Mutating an antibody Fv against a Halomicrobium BolA protein

The binder covers a helical face of the BolA family transcriptional regulator from Halomicrobium, along with a neighboring strand and adjoining loop residues. This surface mixes nonpolar side chains with polar and acidic ones.

Target sequence: MDTDEIERLIEAGIDGADATVTISHGTAEDDHYAARVVAPAFEGESLVDRHQRVYDALDGHMTTDIHAIEIETYTPGEAD

Starting antibody Fv: VH: DVQLQESGPGLVKPSQSLSLTCTVTGYSITGEDLWNWIRQFPGNELEWMGYIAYDGETGYNPSLKSRISITRDTSKNQFFLQLNPVTTEDTATYYCARLSLIGIYLDYWGQGTLVTVSA VL: DIKMTQSPSLMSASPGEKVTMTCSASSSVKYLYWYQQKPRSSPKPWIYLASNLASGVPARFSGSGSGTSYSLTISSMEAEDAATYYCQQGNLHSSTFGAGTKLEIK

The two are predicted to dock like this:
Amino acid sequence: MDTDEIERLIEAGIDGADATVTISHGTAEDDHYAARVVAPAFEGESLVDRHQRVYDALDGHMTTDIHAIEIETYTPGEAD
Amino acid sequence: DVQLQESGPGLVKPSQSLSLTCTVTGYSITGEDLWNWIRQFPGNELEWMGYIAYDGETGYNPSLKSRISITRDTSKNQFFLQLNPVTTEDTATYYCARLSLIGIYLDYWGQGTLVTVSA
Amino acid sequence: DIKMTQSPSLMSASPGEKVTMTCSASSSVKYLYWYQQKPRSSPKPWIYLASNLASGVPARFSGSGSGTSYSLTISSMEAEDAATYYCQQGNLHSSTFGAGTKLEIK
């Protein structure tokens, strides 16, 4: 799956999100991704709740196109 | 290799507290994963009990929420289950397991420890 | 909340037979998993996210389904496949297991 498409899915599913998605090194052919997601919507949410939001934004694709994804979540204030 | 091992008393009296330890080797419990307790009843039914996350956040099965506490000691790389009070219906094999946030499934399980609640 | 019903509770198959077992949810679920458990062993991840084989799982296994209806299929039974298979639905905060299907070798 194209990393730009994954970024668009995350940004569409989480209001105000800025997502950067790369192919994770070491297993490039296994659809293994890394995502860095910055969103004001994460304010006041636990890390597990934020993680779940990202999974929910990927809806359906976690069962077909994405085999593993490493996720980091930040509020704008937590981001550098 | 990640390994999990449960330890604690195998016999607990009704109305007392059940306390178990999971010792993790080969991976830090502050790594980005969830550290779970699951139990299996004598009829082989599995029940998810709760987790403690890599950052110390906890989440519990609502059916247990008034009785369960999951804590950790990061210096010993251990996490703990406390269930208080217990009844004979809490007799089960207790497993600790890792939910990988990368693969989103319970990938490493301990061998399990039987806890019998009996007078 | 969501009830997971596995069918059949017990089945047997001869070597080489196709095996199919089912897992039904009382309402639509998004994340569905299967675990294999042999006697005196802990459950092992088998199929994740309905259709993806966990590491080391033989290619004769497959998973399918969506919404409320899911299945695990073995294209050709082998003796080592005799085990109990559990489905599980859940997200990061909660999960529910089915009661299991015990698969025996004839």

The helical part includes target L47, V48, D49, H51, Q52, Y55, D56, M62 and T63, and the strand contributes A68 to I71. Numbering is sequential along each chain. Every structure and every verdict on binding here is computed, not measured. Each round mutates the parent, meaning the best design so far.

Would you expect heavy-chain E57P to improve, impair or maintain binding? It is predicted to impair it, so the parent stays. The CDR-H2 glutamate hydrogen-bonds to target S46 and rests against S46 and V48. Proline cannot make that bond and may distort the loop, but the mutant yields no reliable structure to confirm this.

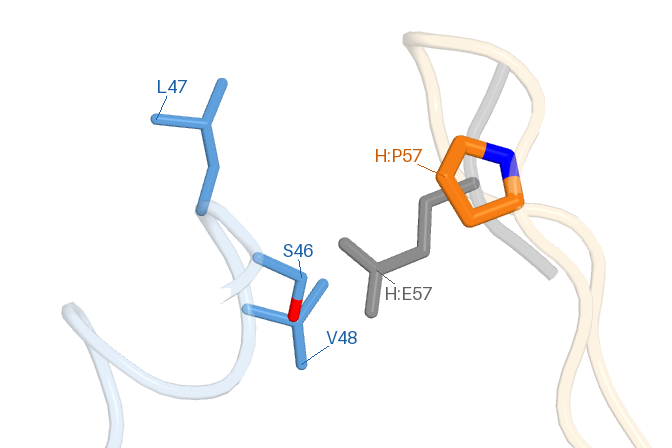
Heavy-chain E57P beside target S46, L47 and V48, with the old side chain gray, the new one orange and target residues blue. In every panel, a dashed line is a polar contact in that particular model; the description keeps to bonds found in a majority of the models.

Does heavy-chain Y54W/I102S/G103Q with light-chain A50V affect binding? It seems to: predicted binding improves, and all four mutations carry forward. Tryptophan extends the tyrosine's contact with target L47 to V48 and H51. In CDR-H3, serine gives up isoleucine's contact with target A68 but still touches E70 and keeps the backbone-to-backbone hydrogen bond with I69. Glutamine and valine reach target A68 and T63 respectively, from positions that had no lasting contact.

Elsewhere, light-chain Y31 loses its hydrogen bond to target D56, and heavy-chain E32 no longer lies close to the like-charged target E72. Broader packing may explain the gain, but no single mutation can be credited.

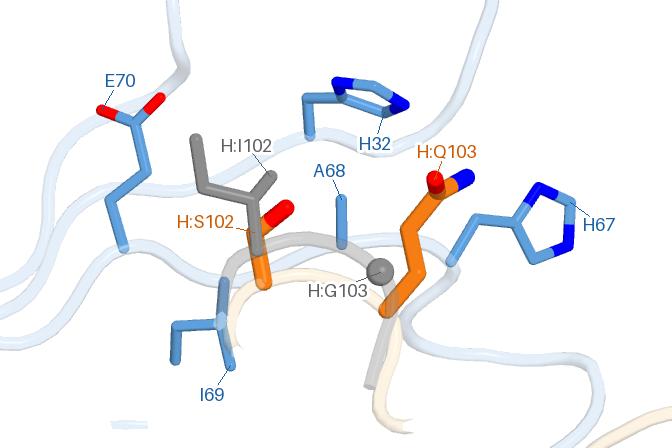
Heavy-chain I102S/G103Q with target H67, A68, I69 and E70.

Could you tell me whether heavy-chain E32I improves affinity? Yes, computed affinity improves, and the mutation is kept. Both side chains only graze target H51 and I71 from CDR-H1, so the contacts do not explain it. Removing a negative charge from the neighborhood of target E72 may help.

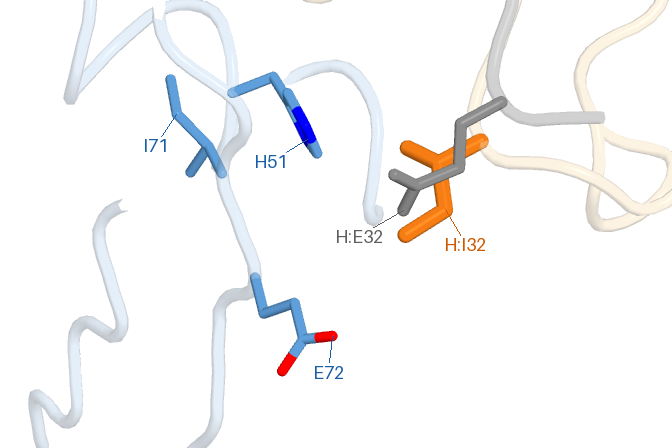
Heavy-chain E32I with target H51, I71 and E72.

Does heavy-chain W54Y with light-chain K30I do anything to binding at all? Yes, it weakens modelled binding, and the parent stands. Tyrosine keeps the tryptophan's contact with target L47 but misses H51. In CDR-L1, lysine's salt bridge with target D56 gives way to isoleucine's faint touch on T63. Either loss could be responsible.

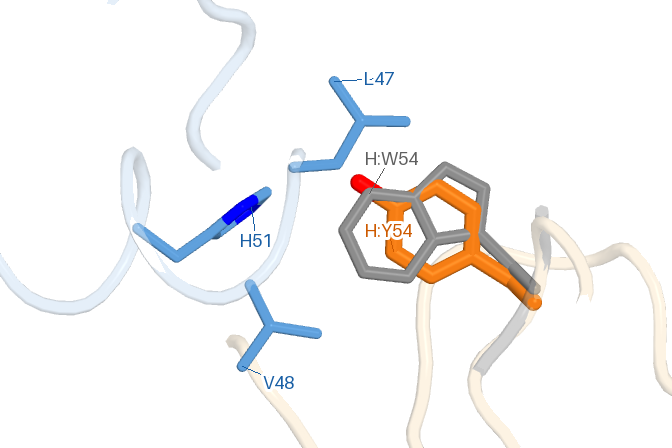
Heavy-chain W54Y with target L47, V48 and H51.

Is light-chain L92Y likely to improve, impair or maintain binding? It is predicted to impair it severely and is dropped. The CDR-L3 leucine nestles among target V48, H51, Q52 and Y55, with its backbone hydrogen-bonded to Q52. Tyrosine touches the same residues and bonds to the backbone of Q52 instead. Such similar contacts explain little, though the ring may be too bulky here.

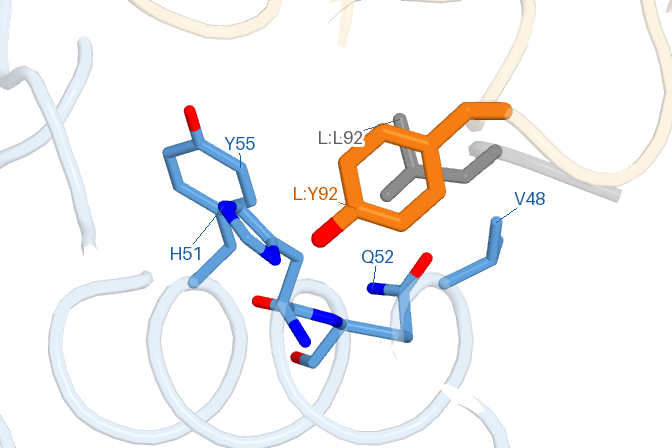
Light-chain L92Y among target V48, H51, Q52 and Y55.

Does heavy-chain Q103G/I104L affect how the antibody binds? It seems to: computed binding weakens greatly, so neither mutation is kept. Glycine loses the glutamine's packing against target A68 and may loosen CDR-H3. Leucine retains isoleucine's contact with target Y55 but not M62. This round alone cannot separate the effects.

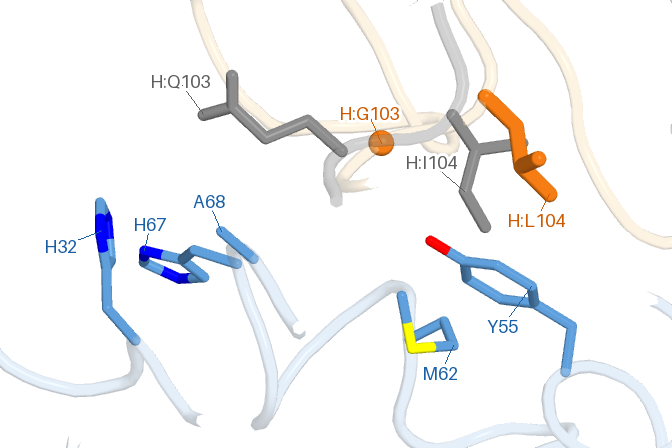
Heavy-chain Q103G/I104L with target Y55, M62, H67 and A68.

Would you kindly say whether heavy-chain L101K improves affinity? No, predicted affinity drops sharply, and the parent remains. The CDR-H3 leucine lies against target H51 while its backbone hydrogen-bonds to Y55. The lysine mutant cannot be placed with confidence, but burying a charge at this packing site is plausibly costly.

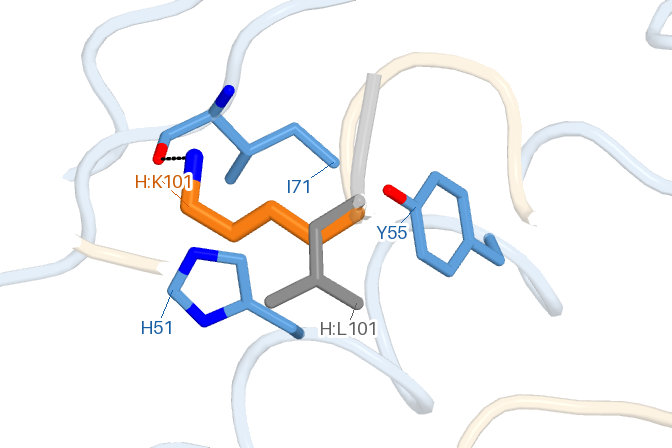
Heavy-chain L101K with target H51, Y55 and I71.

Does heavy-chain I104L alone do anything to binding? Not really: it is predicted to be about neutral and is not adopted. Leucine again touches target Y55 and loses M62, so the latter contact seems dispensable. The earlier Q103G/I104L penalty therefore probably comes from losing heavy-chain Q103, alone or in combination.

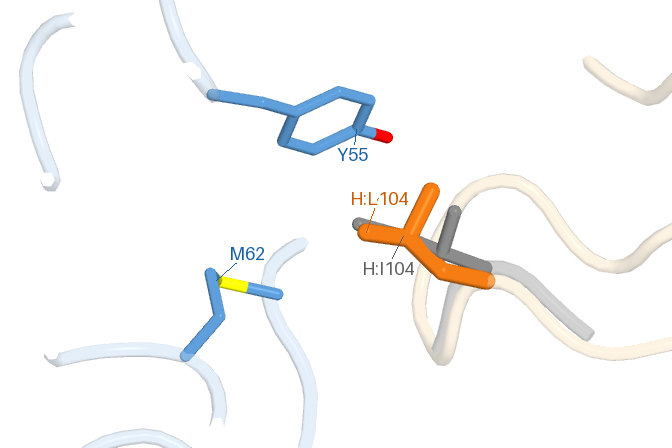
Heavy-chain I104L with target Y55 and M62.

Should heavy-chain E57R/L101G with light-chain Y31H/Y48L improve, impair or maintain binding? It is expected to impair it badly, and the set is discarded. In the parent, heavy-chain E57 hydrogen-bonds to target S46, and heavy-chain L101 covers target H51. Light-chain Y31 brushes the helical face, and light-chain Y48, a framework residue, bonds to the backbone of target H67. With no trustworthy structure for the mutant, the damage cannot be apportioned.

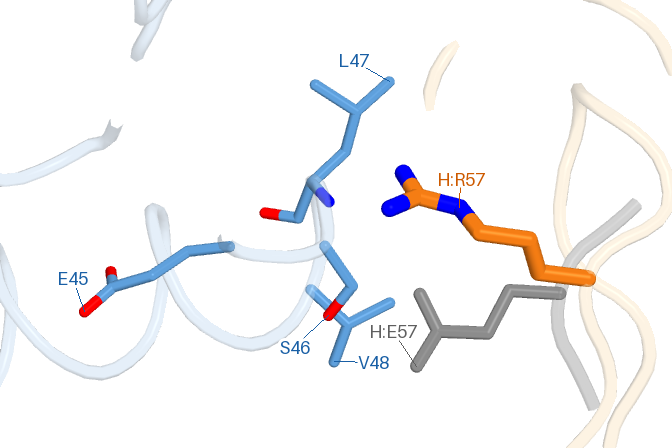
Heavy-chain E57R, laid onto the parent's pose, with target E45, S46, L47 and V48.

Does light-chain V50W/H93Y affect binding? It appears to: modelled binding improves, and both mutations join the parent. In CDR-L2, tryptophan rests on target T63 as valine did. In CDR-L3, tyrosine keeps histidine's contact with target V48 and hydrogen bond to D49, and adds packing against D49 and Q52. The larger rings may cover the surface better, though their contributions are not separated.

Other contacts shift too. Heavy-chain L101 gains packing against target Y55, light-chain Y31 bonds to target Q52, light-chain N52 moves from target H67 to T63, and light-chain L92 leaves target H51.

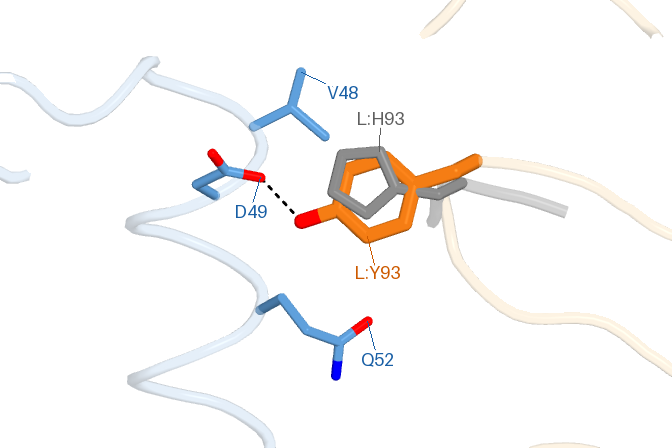
Light-chain H93Y with target V48, D49 and Q52.

May I ask whether heavy-chain L101Q improves affinity? No, computed affinity falls steeply, and leucine stays. It packs against target H51 and Y55, whereas the glutamine mutant has no dependable placement. Since a neutral polar side chain also fares badly, these rings probably favor a nonpolar partner.

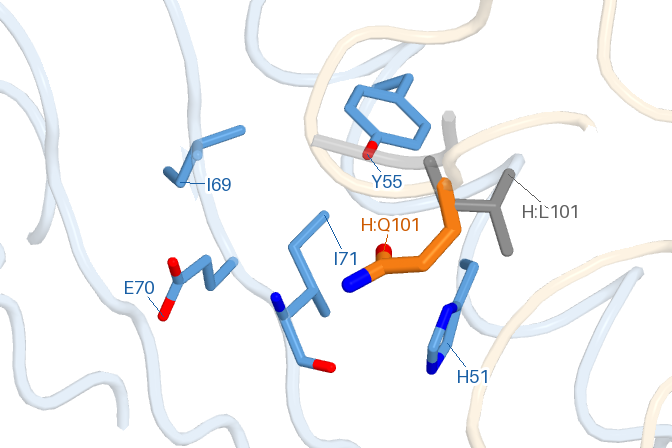
Heavy-chain L101Q with target H51, Y55 and I69 to I71.

Does heavy-chain I32Q/A53Y with light-chain K30T/N52H do anything to binding? Yes, it greatly weakens predicted binding and is rejected. Glutamine, like isoleucine, hardly reaches the target, while tyrosine packs against target L47 and V48, where alanine only grazed V48. Threonine forfeits lysine's salt bridge with target D56, and histidine touches H67 in place of asparagine's contact with T63. Heavy-chain W54, L101 and S102 also lose packing, so the scattered losses may outweigh the gains.

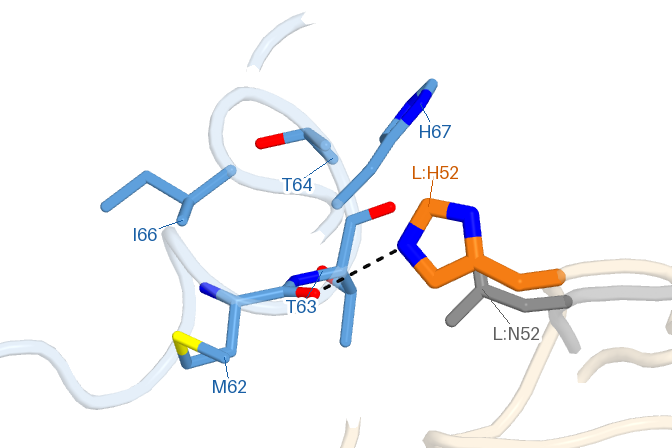
Light-chain N52H with target M62, T63 and H67.

Would you estimate that light-chain Y31R improves, impairs or maintains binding? The prediction is a large impairment, so tyrosine is retained. Its hydrogen bond to target Q52 is exchanged for a salt bridge with D56. Light-chain K30 already pairs with that aspartate, so another positive charge may add too little to replace the tyrosine.

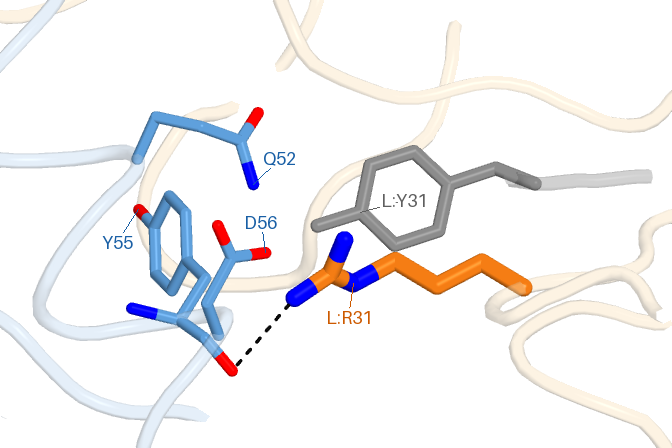
Light-chain Y31R with target Q52, Y55 and D56.

Does heavy-chain G59R affect how the antibody binds? It seems to: computed binding improves, and the mutation carries forward. Glycine makes no lasting contact, whereas arginine reaches from CDR-H2 to form a salt bridge with target D49. Heavy-chain E57 loses its packing against target V48, but the new charge pair apparently more than compensates.

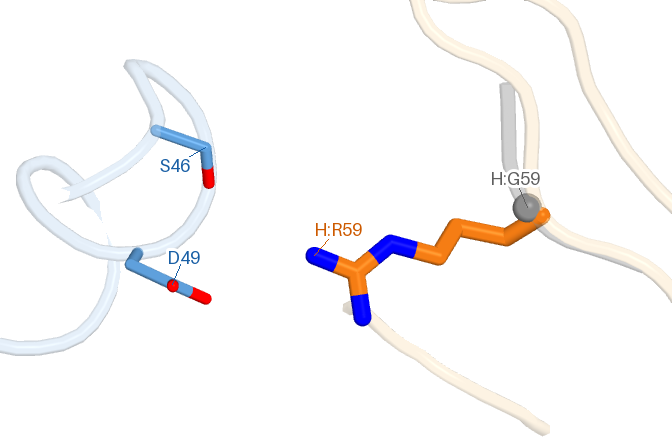
Heavy-chain G59R with target S46 and D49.

Could you say whether heavy-chain L101I with light-chain Y31I improves affinity? No, predicted affinity drops a long way, and the parent stands. The heavy-chain isoleucine keeps leucine's contact with target H51 and backbone bond to Y55 but no longer packs against Y55. The light-chain isoleucine loses tyrosine's bond to target Q52, and light-chain K30 loses its salt bridge with target D56. Either mutation could be the cause.

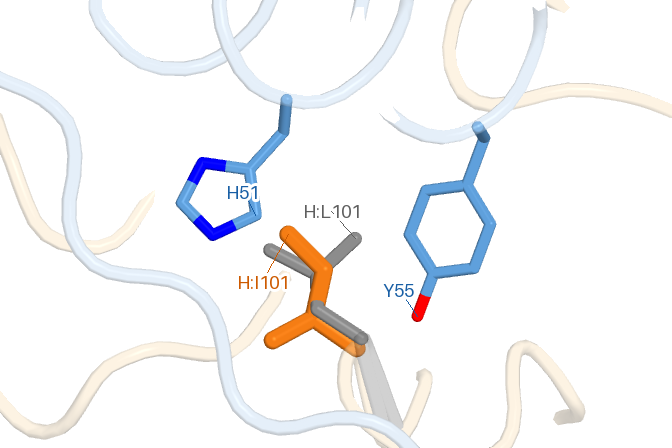
Heavy-chain L101I with target H51 and Y55.

The best design overall carries heavy-chain E32I/Y54W/G59R/I102S/G103Q and light-chain A50W/H93Y. It is predicted to bind far better than the start, with a confidently modelled interface.

Final sequence: VH: DVQLQESGPGLVKPSQSLSLTCTVTGYSITGIDLWNWIRQFPGNELEWMGYIAWDGETRYNPSLKSRISITRDTSKNQFFLQLNPVTTEDTATYYCARLSLSQIYLDYWGQGTLVTVSA VL: DIKMTQSPSLMSASPGEKVTMTCSASSSVKYLYWYQQKPRSSPKPWIYLWSNLASGVPARFSGSGSGTSYSLTISSMEAEDAATYYCQQGNLYSSTFGAGTKLEIK

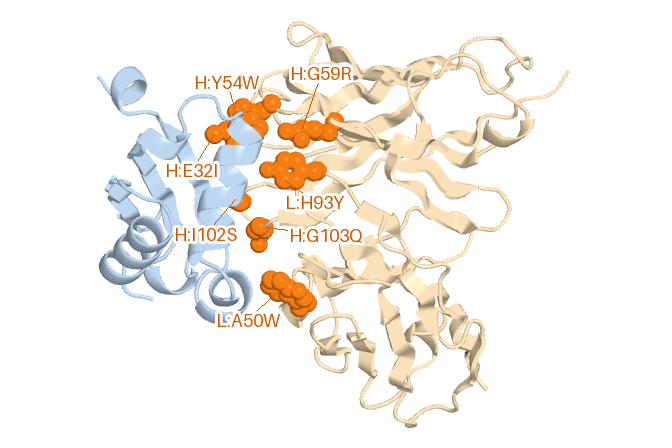
The whole final complex, with the target pale blue, the binder pale orange and side chains that differ from the start as orange spheres.

The predictions favor a nonpolar center, with leucines at heavy-chain 101 and light-chain 92 together covering target V48, H51, Q52 and Y55. Heavy-chain 104 accepts isoleucine or leucine, and heavy-chain 32 prefers isoleucine to glutamate. Aromatic rings at heavy-chain 54 and light-chain 50 and 93 belong to favored combinations. Along the strand, heavy-chain 102 bonds to target I69 through its backbone, while heavy-chain Q103 covers target A68.

On the polar surface, the predictions favor positive partners for the target's aspartates, heavy-chain R59 for D49 and light-chain K30 for D56, with light-chain Y31 bonding to target Q52. They disfavor charged or polar side chains at heavy-chain 101, proline at heavy-chain 57, tyrosine at light-chain 92, arginine at light-chain 31 and, probably, glycine at heavy-chain 103.